The target is an E2F/DP family winged-helix DNA-binding domain from a winged insect (Pterygota). The site is a mostly helical surface, with charged residues at one end and a hydrophobic patch beside them. The binder is a nanobody.

Target sequence: MADNQQSRFEKSLGLLTIRFVSLLQKAKDGVLDLKIAADMLAVRQKRRIYDITNVLEGIGLIEKKSKNSIQWK

Starting nanobody: QVQLVESGGGSVQAGGSLRLSCAASGRTDGIIYMAWFRQAPGKERENVAVILLIADRTYYAESVKGRFTISRDNAKNTVYLQMNSLKPEDTAVYYCAATFFLSLGYSRPERYSYWGQGTQVTVSS

Predicted complex (target, then binder):
């Protein structure tokens, strides 16, 4: 039985992304505060949240509303 | 560990239609993108269509826009490629691919960790 560290890491990142999008889907007026999101997802490094939002913005799913918040595009 | 199995390939005359299916099994929770790629003899594998599963957002190669549609069933274990108005240049082996990685490079094959065996599509004049 061999674990693939890269596969385990990739699945963890994928699951975090799904949880993030779920929070955005539940957010009032489609706006999500990133500090609140980090807390709710128990993310110790805020950089992980920004990695997710940078890609979601790049693919056209979200946009910045303010310095610390994003919304559905 | 994810396994992908394509089906639905075959031969068809130009102007015809085919529908490809890709059944995913194993540990599929957390898959971010599923995609169709194709490879014709002597050519590099190229992206055809991508679906971002968490938002049902779709992306297409310019050469297939308006003719091909990627979709999935509500159970999220099967992805489809509806191919309409087929042309001889669509002839290729079509591959289903999946990744857990959220990336701007969703059209690049090296971003995908899991691949099916491929299904042949042949479009004759």
């Amino acid at each position: 039985m061999a674990d693939n560290q890269q596969s385990r890491f990739e699945k963890s990142l994928g699951l975090l992304t799904i949880r993030f999008v779920s929070l955005l889907q539940k957010a009032k007026d489609g706006v999500l505060d990133l500090k609140i999101a980090a807390d709710m997802l128990a993310v110790r490094q805020k950089r992980r949240i920004y990695d997710i939002t940078n890609v979601l913005e790049g693919i056209g799913l979200i946009e910045k509303k303010s310095k610390n918040s994003i919304q559905w595009k | 560990q994810v396994q992908l199995v394509e089906s639905g390939g075959g031969s068809v005359q130009a102007g015809g239609s085919l529908r490809l299916s890709c059944a995913a099994s194993g540990r599929t929770d957390g898959i971010i993108y599923m995609a169709w790629f194709r490879q014709a003899p002597g050519k590099e594998r190229e992206n055809v269509a991508v679906i971002l599963l968490i938002a049902d957002r779709t992306y297409y190669a310019e050469s297939v826009k308006g003719r091909f549609t990627i979709s999935r069933d509500n159970a999220k274990n099967t992805v489809y490629l509806q191919m309409n108005s087929l042309k001889p240049e669509d002839t290729a082996v079509y591959y289903c691919a999946a990744t857990f990685f959220l990336s701007l490079g969703y059209s690049r094959p090296e971003r995908y960790s899991y691949w099916g065996q491929g299904t042949q599509v042949t479009v004759s004049s």

Numbering runs sequentially along each chain, without an antibody scheme. On the target, the site spans a helical stretch from S7 to Q25, another from I52 to I59, and loop residues G60 and L61.

All structures and outcomes here come from computation, not from an assay. Each step makes replacements in the nanobody and compares the result with the parent sequence, the best design so far.

Problem: What does L52I do in CDR2?

Solution: The modelled interaction stays about the same, so the parent sequence stands. The binder's L52 only grazes target I59 and L61. Isoleucine rests against I59, and binder R57 picks up L61, but this reshuffled packing brings no clear benefit.

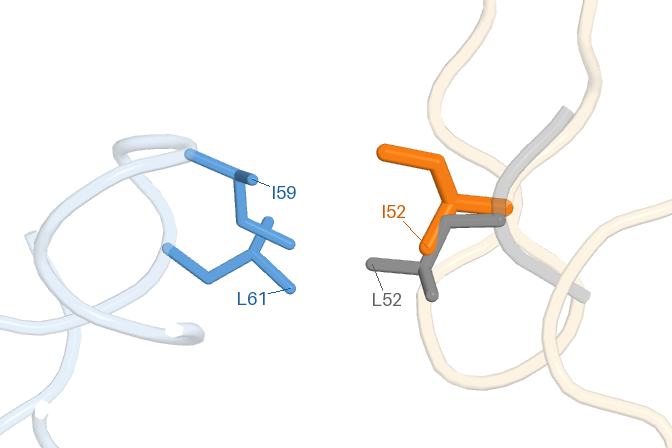
L52I near target I59 and L61, with the old side chain gray, the new one orange and target residues blue. Throughout, dashed lines are the polar contacts of just the one model drawn; only those that persist from model to model count as bonds in the text.

Problem: How does L104E fare in CDR3?

Solution: It leaves the modelled interaction essentially unchanged and is not kept. Leucine lies against target V55 and G58, while glutamate retains only G58. Tolerance of a charge suggests that this position is partly exposed to solvent.

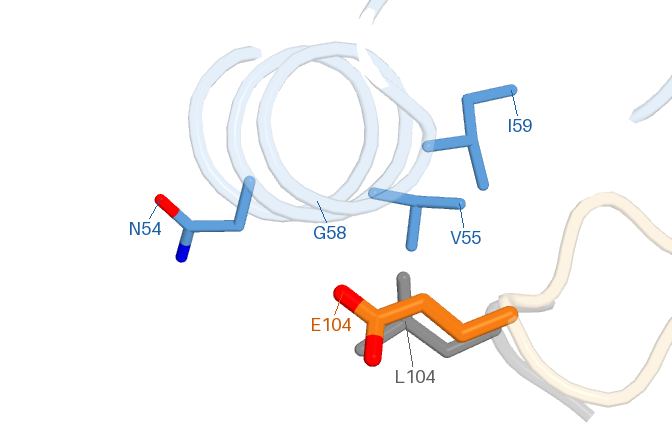
L104E beside target N54, V55, G58 and I59.

Problem: What follows from D29Q in CDR1?

Solution: The modelled interaction holds level, and aspartate stays. D29 brushes target K11 and L15; neutral glutamine brushes only L15, and binder F100 loses touch with target E10. The negative charge seems to contribute little here.

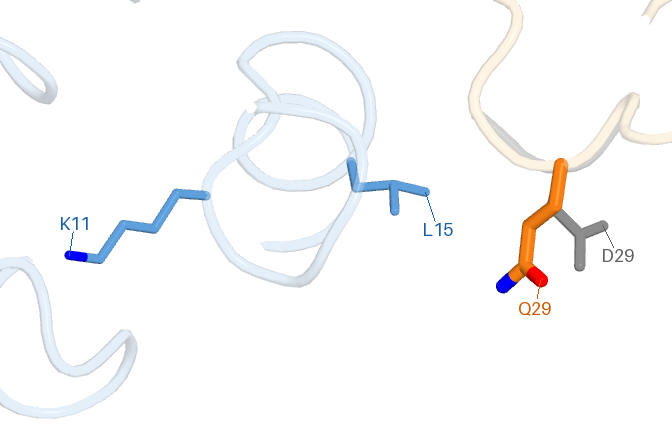
D29Q with target K11 and L15.

Problem: What happens with I32Y in CDR1?

Solution: The modelled interaction gets weaker, and the replacement is dropped. I32 sits against target G14 and T17, whereas the tyrosine variant has no reliably predicted pose. Glycine lets a neighbour come close to its helix, and a large ring probably cannot fit that close approach.

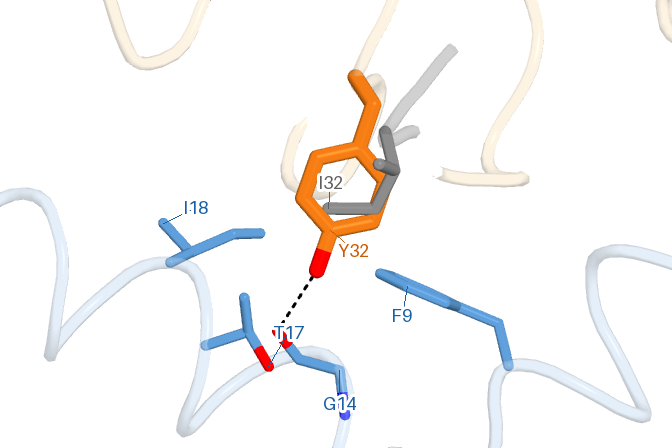
I32Y among target F9, G14, T17 and I18.

Problem: What is the effect of Y114Q in CDR3?

Solution: There is no clear change in the modelled interaction, and tyrosine remains. Y114 makes a hydrogen bond to target S7, while glutamine finds no lasting partner. That bond appears dispensable, perhaps because water can satisfy the serine just as well.

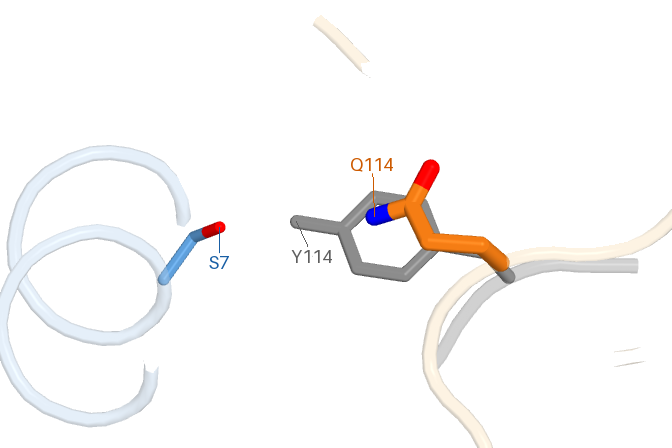
Y114Q next to target S7.

Problem: How does L104I compare?

Solution: The modelled interaction is about as strong as before, so the parent sequence stays. Isoleucine keeps leucine's contacts with target V55 and G58. Elsewhere, binder I54 gains a backbone hydrogen bond to target Q25 and R57 meets L61, while binder F100, F101 and L102 lose target E10, L13 and I52, respectively. These shifts may offset one another.

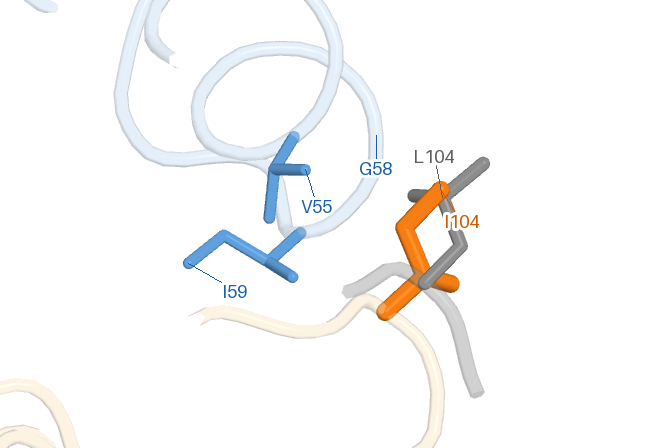
L104I with target V55, G58 and I59.

Problem: What does R27G do in CDR1?

Solution: The modelled interaction gets stronger, and this variant becomes the parent sequence. Arginine holds a positive charge near target K11, itself positive; glycine hardly touches that lysine. Relief of repulsion is the likely reason, though added loop flexibility could also matter.

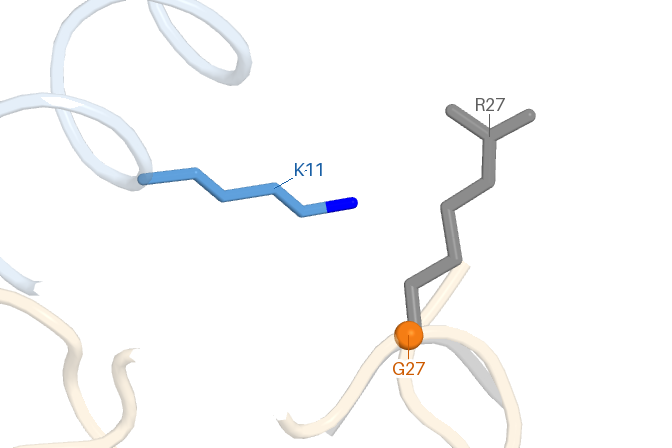
R27G near target K11.

Problem: What comes of L104M?

Solution: The modelled interaction barely moves, and leucine stays. Methionine keeps the contacts with target V55 and G58 and also reaches I59. Covering more of this hydrophobic edge earns nothing evident.

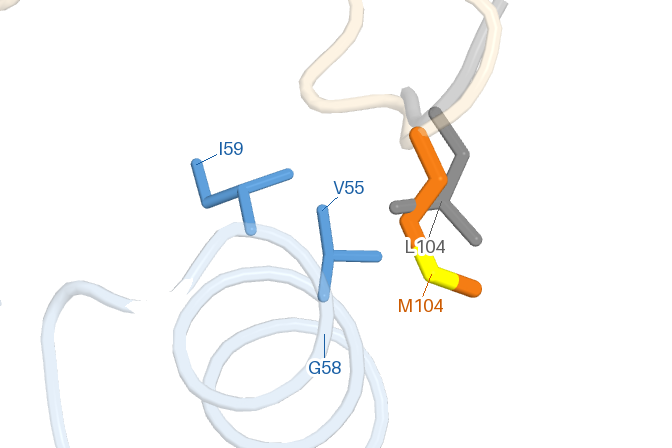
L104M against target V55, G58 and I59.

Problem: How does L52E fare in CDR2?

Solution: It makes the modelled interaction much weaker and is discarded. In this parent, binder L52 rests on target L61; with glutamate, no dependable pose emerges. Since isoleucine is tolerated, the likely problem is a charge shielded from water among hydrophobic side chains.

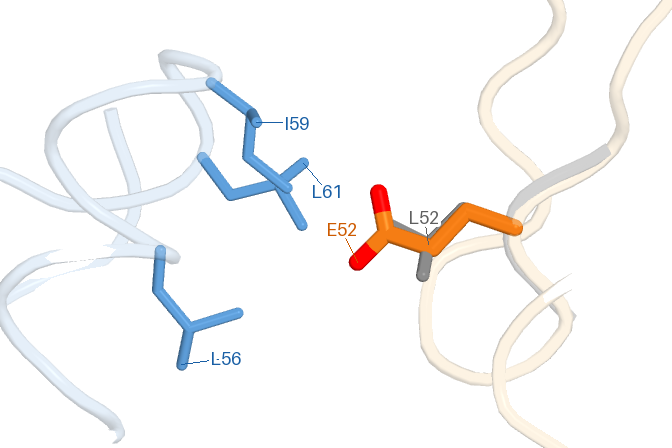
L52E laid onto the parent's pose, with target L56, I59 and L61.

Problem: What follows from F100Y in CDR3?

Solution: The modelled interaction gets much stronger, and Y100 joins G27 in the parent sequence. Both rings lie against target E10 and K11, and binder I32 now also touches target I18. A hydroxyl plausibly suits these charged surroundings, but no new hydrogen bond appears, and the contacts do not fully explain so large a gain.

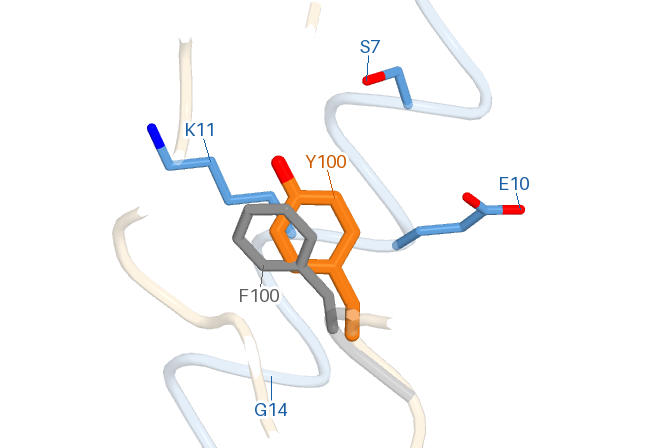
F100Y with target S7, E10, K11 and G14.

Problem: What does L104M do with Y100 in place?

Solution: Again the modelled interaction is about the same, and the replacement is left behind. Methionine adds target I59 to leucine's V55 and G58 contacts, while binder Y114 loses its hydrogen bond to target S7. Position 104 appears permissive in this background too.

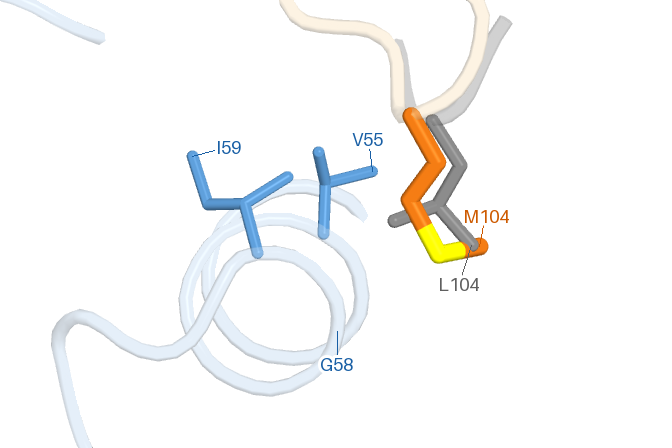
L104M in the Y100 background, beside target V55, G58 and I59.

Problem: What happens when L52I+L102M alters CDR2 and CDR3 together?

Solution: The modelled interaction becomes much weaker, so neither is kept. At binder position 52, isoleucine settles on target I59, where leucine only skims I59 and L61. M102 touches the same target residues as L102: T17, I52, V55 and L56. These contacts do not explain the drop. L52I is neutral in an earlier parent, which casts suspicion on L102M without isolating it.

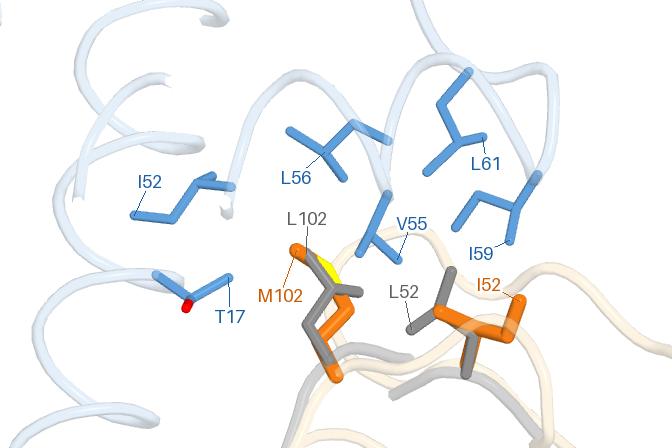
L52I+L102M with target T17, I52, V55, L56, I59 and L61.

Problem: What is the effect of G30A in CDR1?

Solution: No real difference shows in the modelled interaction, and glycine stays. G30 lightly touches target K11, G14, L15 and I18; alanine's methyl group sits more firmly on the first three. Binder D29 gains a salt bridge to K11, while Y114 loses its bond to target S7. There seems to be room for a methyl, but no net reward.

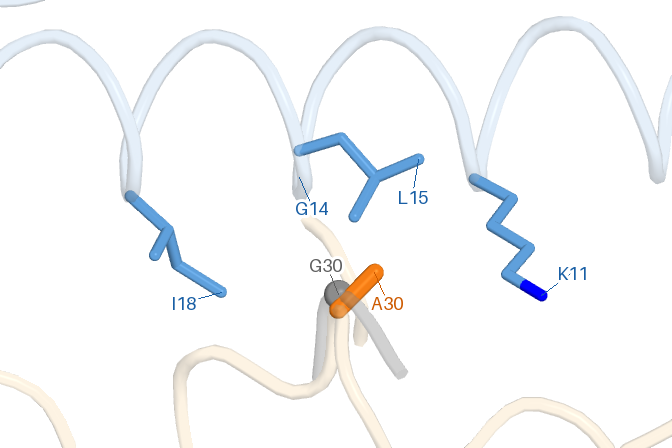
G30A near target K11, G14, L15 and I18.

Problem: How does R111K fare in CDR3?

Solution: The modelled interaction is effectively unchanged, as is the parent sequence. Neither side chain makes a persistent contact with the target, and both are positive, so there is little at the interface to alter.

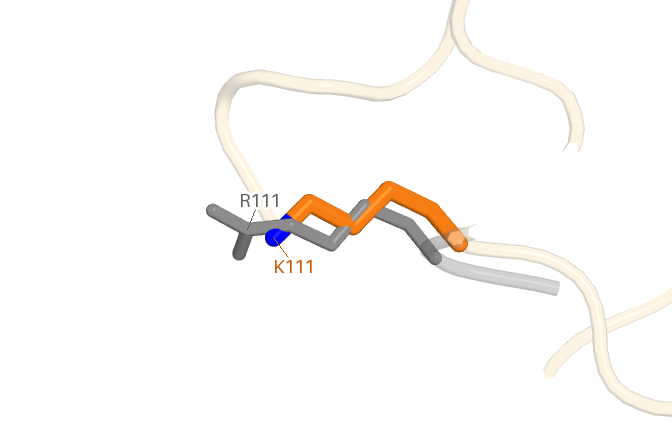
R111K, with no target residue close enough to be drawn.

Problem: What does L102M do on its own?

Solution: The modelled interaction gets much weaker, and leucine is retained. L102 nestles among target T17, I52, V55 and L56; methionine here trades I52 for I59. This replacement alone can thus account for the paired variant's drop. That variant keeps the I52 contact, so the likelier cause is shape: branched leucine may fill this spot better than a flexible, unbranched chain.

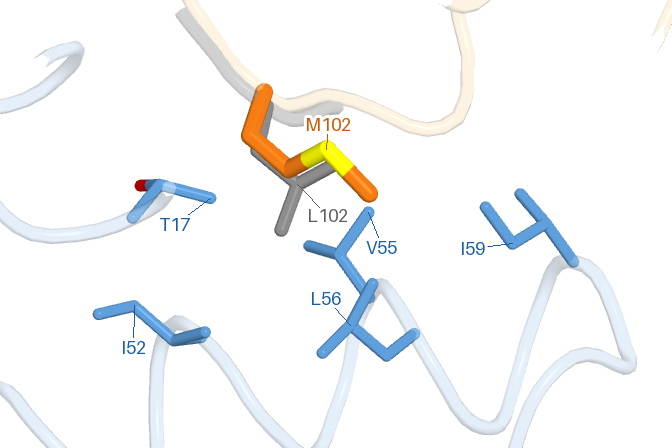
L102M among target T17, I52, V55, L56 and I59.

Problem: What comes of F101L+Y106F in CDR3?

Solution: The modelled interaction gets stronger, and both replacements enter the parent sequence. F101 touches target E10 and L13, while the smaller leucine keeps only E10. At binder position 106, either ring just grazes target I59. The contacts offer no clear explanation, and neither replacement can be credited individually.

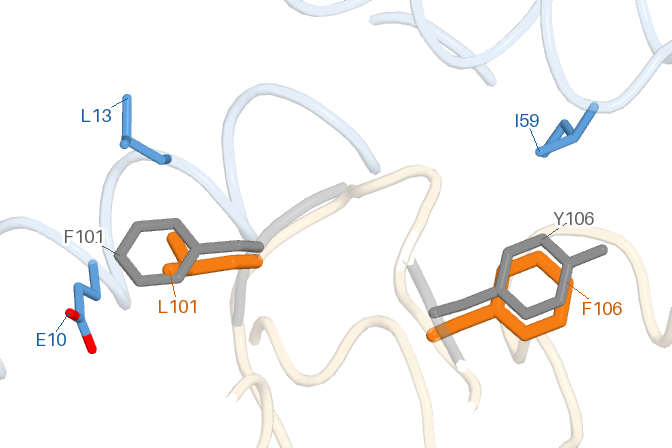
F101L+Y106F with target E10, L13 and I59.

The best design overall is R27G+F100Y+F101L+Y106F. Its modelled interaction is much stronger than that of the starting nanobody, and its interface is predicted with confidence.

Final nanobody: QVQLVESGGGSVQAGGSLRLSCAASGGTDGIIYMAWFRQAPGKERENVAVILLIADRTYYAESVKGRFTISRDNAKNTVYLQMNSLKPEDTAVYYCAATYLLSLGFSRPERYSYWGQGTQVTVSS

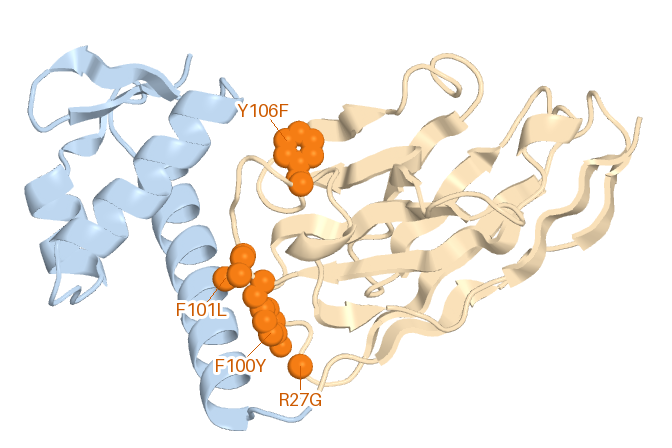
The whole final complex, with the target pale blue, the binder pale orange and side chains that differ from the start as orange spheres.

For this target, the predictions favor a close hydrophobic fit with tyrosine at the charged end. Binder position 102 wants leucine against target T17, I52, V55 and L56, and position 100 prefers tyrosine to phenylalanine over target E10 and K11. Position 32 suits a compact side chain such as isoleucine against target G14, T17 and I18, while position 52 accepts leucine or isoleucine near target I59 and L61. L101 and F106 are favored as a pair.

CDR2 completes the modelled interface through residues that are not varied here. Binder I54 covers target I18 and V21, A55 and R57 rest on target L61, and R57 makes a hydrogen bond to the backbone of target I59. Binder positions 104 and 114 also touch the target but tolerate the replacements tried.

The predictions argue against a positive charge at binder position 27 near target K11, a bulky ring at 32, a negative charge at 52, and methionine at 102.